User: The target is a HicB-like antitoxin domain-containing protein from the Microgenomates group: MVMATEKTIFNYRVVVEPDERIGTNEACFTAYCPTLRIADDGDTIDEALANIKEGIECYLEALIKEGQEVPRPDNLSEGVISGITVKLQGRPHFSSL
The starting design is an 84-residue minibinder: SHPLLNALEEAYEKIEEKRDEVEEELEEVDEEDEEYEKILRKFEKADGKFHMASELLIFVLDNIDELSEKYFDAALKNMKRLAQ

Backbone model:
Amino acid sequence: MVMATEKTIFNYRVVVEPDERIGTNEACFTAYCPTLRIADDGDTIDEALANIKEGIECYLEALIKEGQEVPRPDNLSEGVISGITVKLQGRPHFSSL
Amino acid sequence: SHPLLNALEEAYEKIEEKRDEVEEELEEVDEEDEEYEKILRKFEKADGKFHMASELLIFVLDNIDELSEKYFDAALKNMKRLAQ
Repeated sequence: MVMATEKTIFNYRVVVEPDERIGTNEACFTAYCPTLRIADDGDTIDEALANIKEGIECYLEALIKEGQEVPRPDNLSEGVISGITVKLQGRPHFSSL
Repeated sequence: SHPLLNALEEAYEKIEEKRDEVEEELEEVDEEDEEYEKILRKFEKADGKFHMASELLIFVLDNIDELSEKYFDAALKNMKRLAQ
């Protein structure tokens, strides 16, 4: 009997950056999902997104079937991505995280 | 062991090696160094690939007798891609 008679929608934020593959130093794009703390890559931005989507699907299916807690999905319906630049004197001590 | 399982495990080992290499690089850099944040992000990405690979491998090993062939093929595809 199929246990998934009701579908759950999972939304997760992904950051894509230009990068190099470790070892070969081939240019690529790395996709990173902070909420799940997983990554994937591809030769293009679209490939990296498609690849991490496939990975997330496989990863979440494993968590669900094992009865593990699934990290709460991100809320993608609202918000603004923006940046600010601030100039201050002094040398800050940055946390590593 | 199953020949395709060997391929899965080989890919996992490559992913672990790459993550360990970056971890060593990170350990050699002071938090105050200009390159620290760059190497930390590199580690986060390598660790993220390792994290996914670990969960996939554990799940496959724990469920090998009951796992659908379709799922195994997807896990292997993902693992090989992460190992590149």
Where do they meet?

Advisor: Binder helices 2 and 3 cover the target's strand around A39, flanked by acidic residues, and its helix from N51 to E66. Helix 1 touches target I22. All structures and binding effects here are computed, not measured.

User: Characterise the effect of the binder mutations E37D, H51K and Y71R.

Advisor: Predicted binding suffers badly. In helix 2, K51 loses histidine's hydrogen bonds to target Y59 and the R37 backbone. In helix 3, R71 trades tyrosine's hold on target C58 for a salt bridge with E61. D37 only grazes the target.

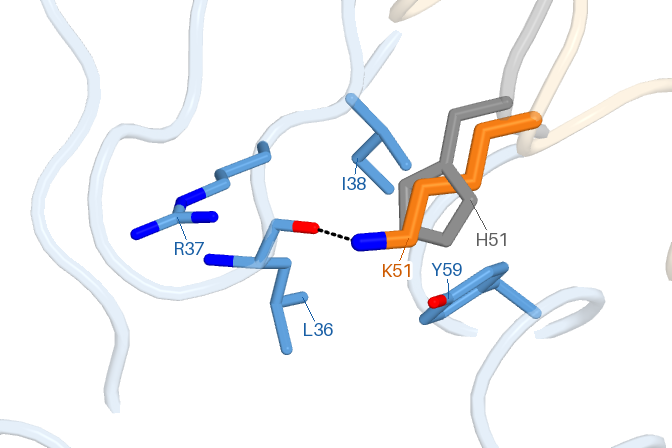
H51K beside target L36, R37, I38 and Y59, with the old side chain gray, the new one orange and target residues blue. These views use one predicted model apiece and draw its polar contacts as dashes; the text counts only contacts that most of the models share.

User: Do K18Y, E44L and K45L make this a better binder?

Advisor: No, a far worse one, with no reliable placement predicted. Originally, K18 touches target I22, E44 skims Y32, and K45 pairs with E17 and D19. Leucine cannot form those salt bridges, which may contribute.

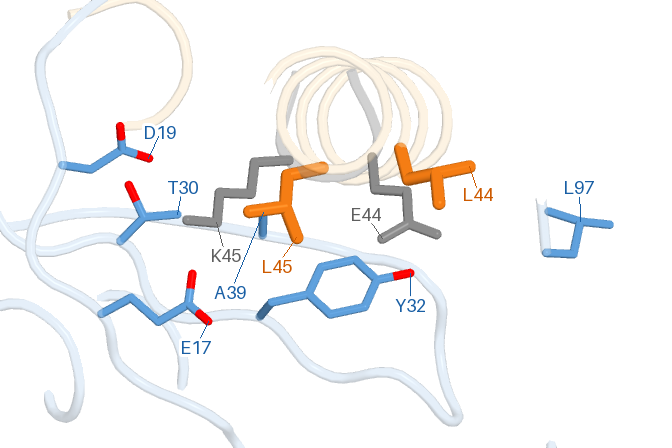
K45L and E44L, laid onto the earlier pose, near target E17, D19, T30 and Y32.

User: Can the K49A, F59W, L82V variant out-bind the running best?

Advisor: No, it is predicted to fall far short, and its position is uncertain. Alanine removes K49's salt bridge to target D41, tryptophan adds bulk where F59 meets A62, K65 and E66, and valine shortens L82's reach toward D40. Any could matter.

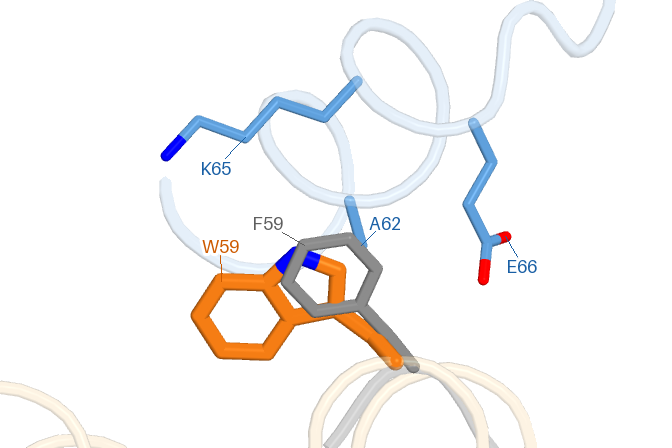
F59W, laid onto the earlier pose, near target A62, K65 and E66.

User: What effect does Q84R have?

Advisor: Predicted binding improves. The terminal glutamine hardly reaches target R21. Arginine lies against it, forms a salt bridge with target D41 and hydrogen-bonds to the D41 backbone, apparently outweighing repulsion from R21. This becomes the running best.

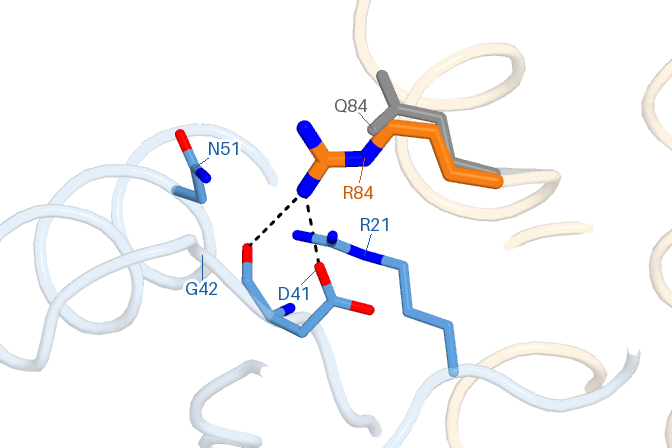
Q84R near target R21, D41, G42 and N51.

User: Is the binder better with E44Q, H51Y and R84L?

Advisor: No, it is predicted to be much worse, without a dependable arrangement. E44 has little contact to lose, but leucine cannot keep R84's bridge to target D41, and tyrosine may crowd the spot where H51 meets target I38 and Y59.

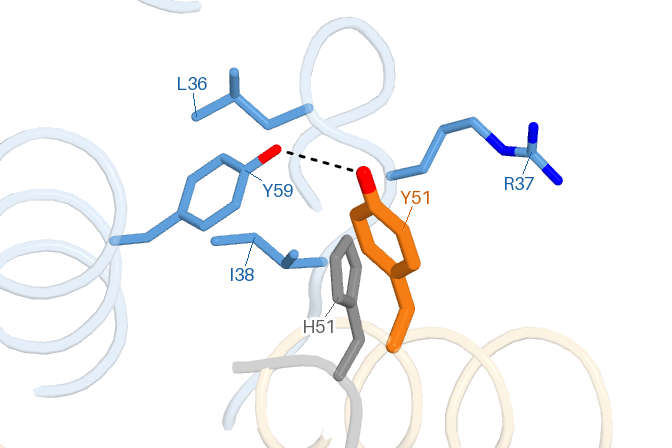
H51Y near target L36, R37, I38 and Y59.

User: Can Y71E, A75L and R84Q beat the running best?

Advisor: No, the prediction falls far short. L75 gains contact with target C58, but E71 gives up tyrosine's hold on C58 and E61, and Q84 loses the D41 bridge. Binder K77 and N78 also lose their bonds to the target helix.

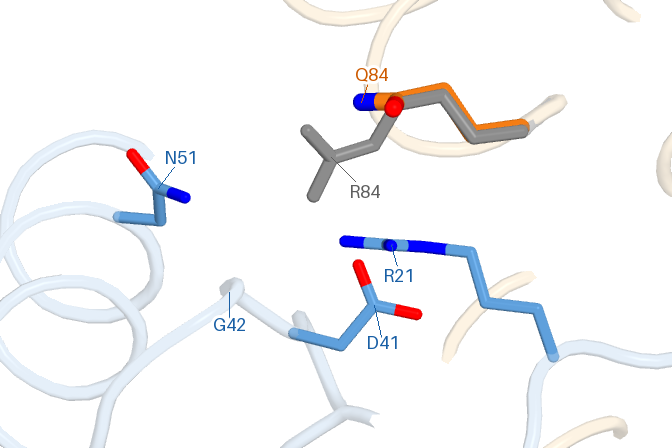
R84Q near target R21, D41, G42 and N51.

User: How do E55Y, Y71M and K77L affect binding?

Advisor: Predicted binding suffers. Y55 touches target Y59, as glutamate does, but M71 makes no lasting contact and L77 loses lysine's salt bridge to target E54. Binder H51 also parts from Y59.

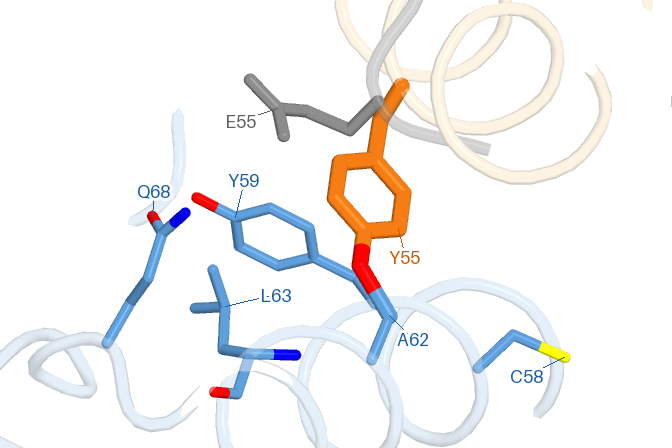
E55Y near target C58, Y59, A62 and L63.

User: Does K49R make a better binder?

Advisor: No, the prediction is far worse, with no trustworthy placement. Lysine lies along target A39 and D40 and pairs with D41. Arginine keeps the charge, so perhaps its broader tip fits poorly against this strand.

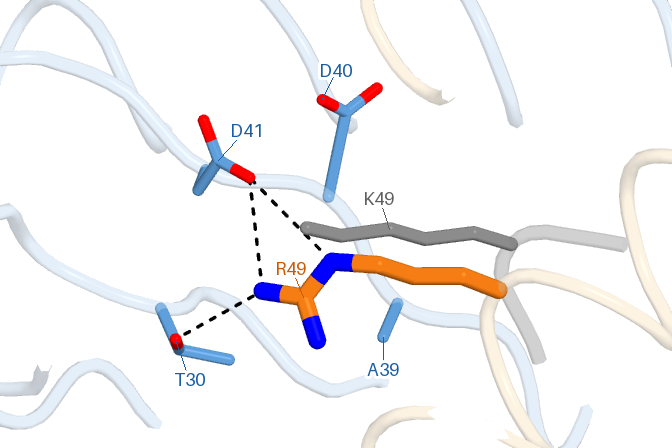
K49R near target T30, A39, D40 and D41.

User: Can the A74L, N78S, R81Y variant out-bind the running best?

Advisor: No, it is predicted to fall well short, with no clear binding position. In helix 3, A74 skims target C58, N78 bonds to the G55 backbone, and R81 bridges D40 and E54. Serine may be too short, and tyrosine lacks the charge.

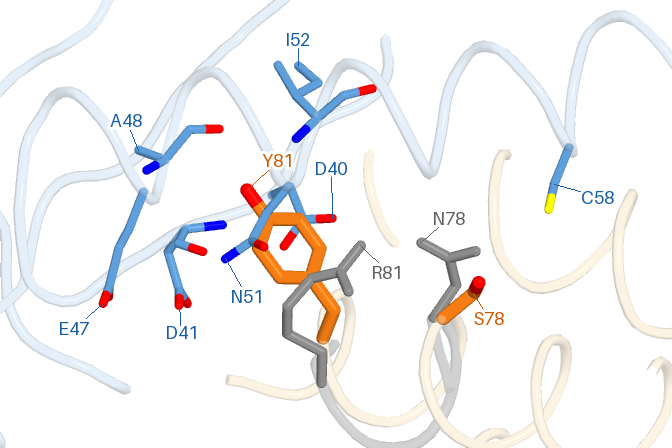
R81Y and N78S, laid onto the earlier pose, near target D40, N51 and C58.

User: Characterise the effect of D62N, Y71F and R81K.

Advisor: Predicted binding suffers greatly, although N62 removes a like charge near target E66. F71 still rests on target C58 and E61 but lacks the hydroxyl that bonds to the C58 backbone. K81 keeps the bridge to target E54 but loses D40. These similar side chains seem to miss useful polar contacts.

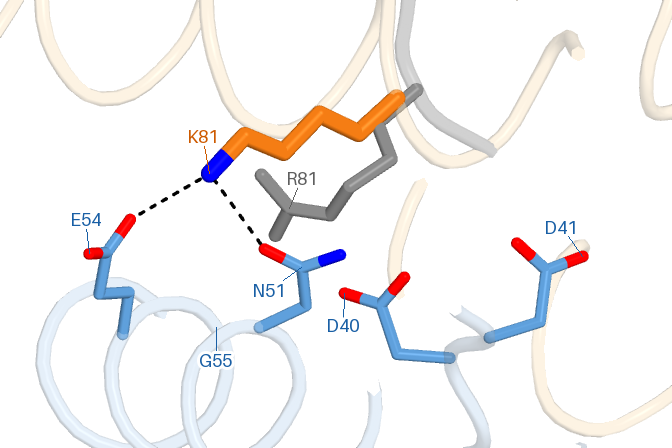
R81K near target D40, N51 and E54.

User: Do F59I, R81N and R84M improve the binder?

Advisor: No, it is predicted to be far worse, and it shifts on the target. I59 touches target C58 and A62, leaving K65 and E66. N81 and M84 find new hydrogen bonds around target R21, but the arginines' salt bridges to D40, E54 and D41 disappear.

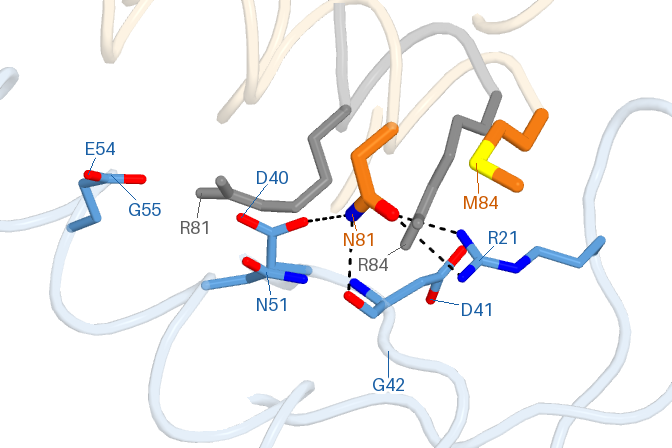
R81N and R84M near target R21, D40, D41 and E54.

User: Can R81T alone beat the running best?

Advisor: No, it falls far short in the prediction, which cannot place it with confidence. Short, neutral threonine cannot span target D40 and E54 as arginine does, suggesting that R81 is an anchor.

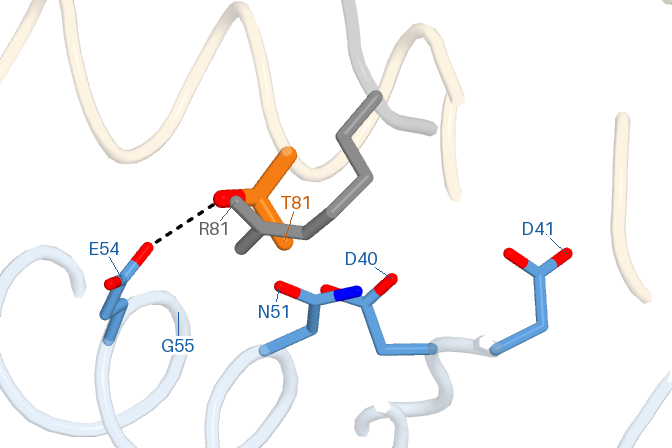
R81T near target D40, N51 and E54.

User: What do E55L, F59V and A74K do to binding?

Advisor: Predicted binding improves. Where glutamate touches only target Y59, L55 nestles against Y59, A62 and L63, a nonpolar patch that should suit leucine. V59 keeps phenylalanine's partners with less bulk. K74 lies along target C58 and adds a salt bridge to E61. Their individual shares are unknown, and all carry forward in the running best.

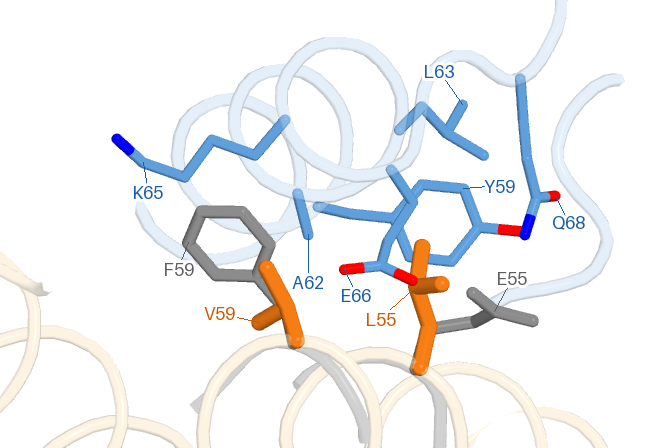
E55L and F59V near target Y59, A62, L63, K65 and E66.

User: Does Y71E now make a better binder?

Advisor: No, a worse one by prediction. Tyrosine covers target C58, E61 and K65 and bonds to the C58 backbone, whereas glutamate merely brushes K65. Losing the ring and hydroxyl probably explains the decline.

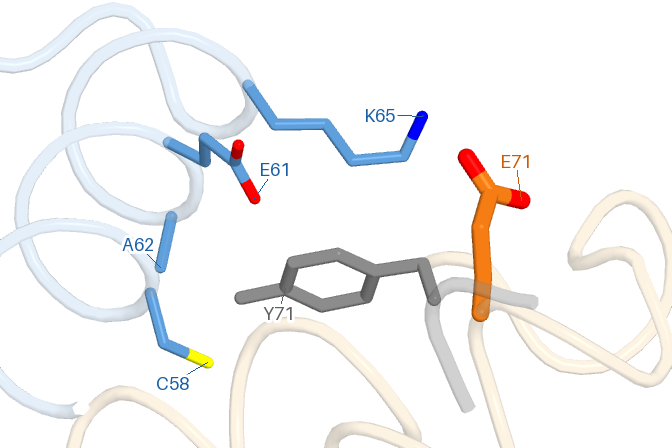
Y71E near target C58, E61, A62 and K65.

User: Can the K18E, R41K, A75M variant out-bind the running best?

Advisor: No, it roughly ties in the prediction, so the running best stays. E18 still touches target I22 but loses the backbone hydrogen bond, K41 keeps arginine's bridge to target E17, and M75 gains contact with C58. Binder K45 leaves E17 but bonds to T30. Gains and losses may cancel.

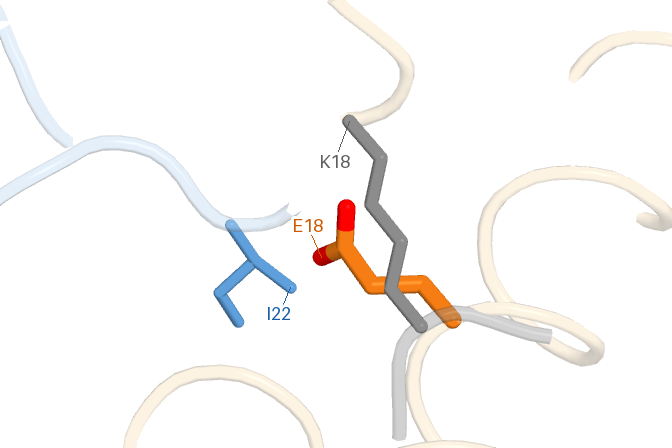
K18E beside target I22.

User: How do K45R, L67N and R81I affect binding?

Advisor: Predicted binding suffers severely. R45 pairs with target E17 but loses D19, and N67, in a loop, gives up leucine's contact with target K65. I81 touches target N51 but bridges neither D40 nor E54.

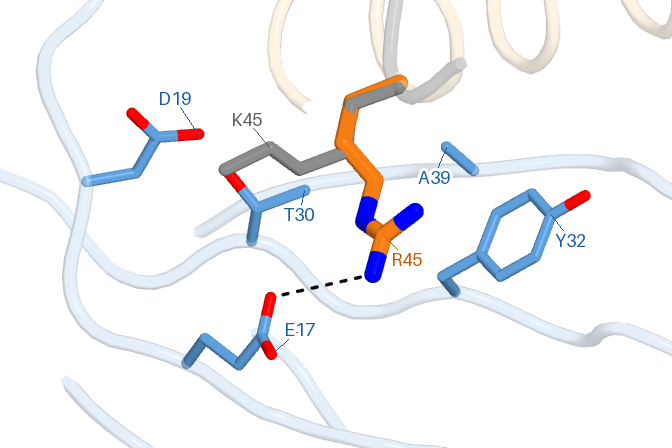
K45R near target E17, D19, T30 and Y32.

User: Which design is best overall?

Advisor: The one carrying E55L, F59V, A74K and Q84R, predicted to bind far better than the start, with a confidently modelled interface: SHPLLNALEEAYEKIEEKRDEVEEELEEVDEEDEEYEKILRKFEKADGKFHMASLLLIVVLDNIDELSEKYFDKALKNMKRLAR

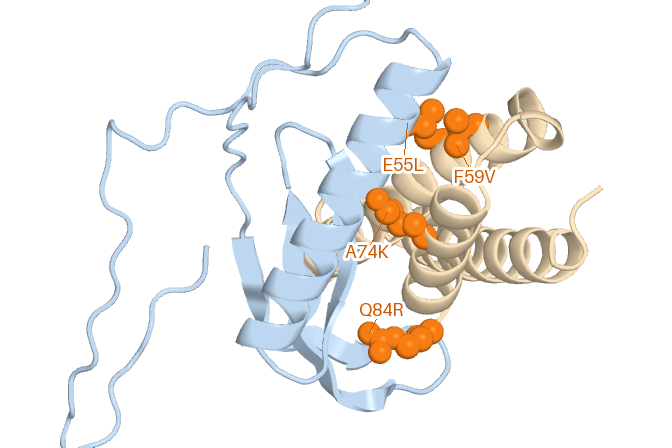
The final complex, with the target pale blue, the binder pale orange and side chains changed from the start as orange spheres.

User: What does this target want from a binder?

Advisor: The predictions favor specific positive side chains facing its acidic residues. Single mutations support binder K49 and R84 at target D41, and R81 between D40 and E54. With less direct evidence, they favor binder K45 at target E17 and D19, K74 at E61, and K77 at E54.

Along the target helix, they favor binder Y71, with its ring and hydroxyl at target C58. Grouped mutations also point to nonpolar L55 and V59 around target A62, and to keeping H51 hydrogen-bonded to target Y59.

They argue against removing the charge at binder position 81, putting glutamate at 71, or assuming that lysine and arginine are interchangeable, particularly at 49.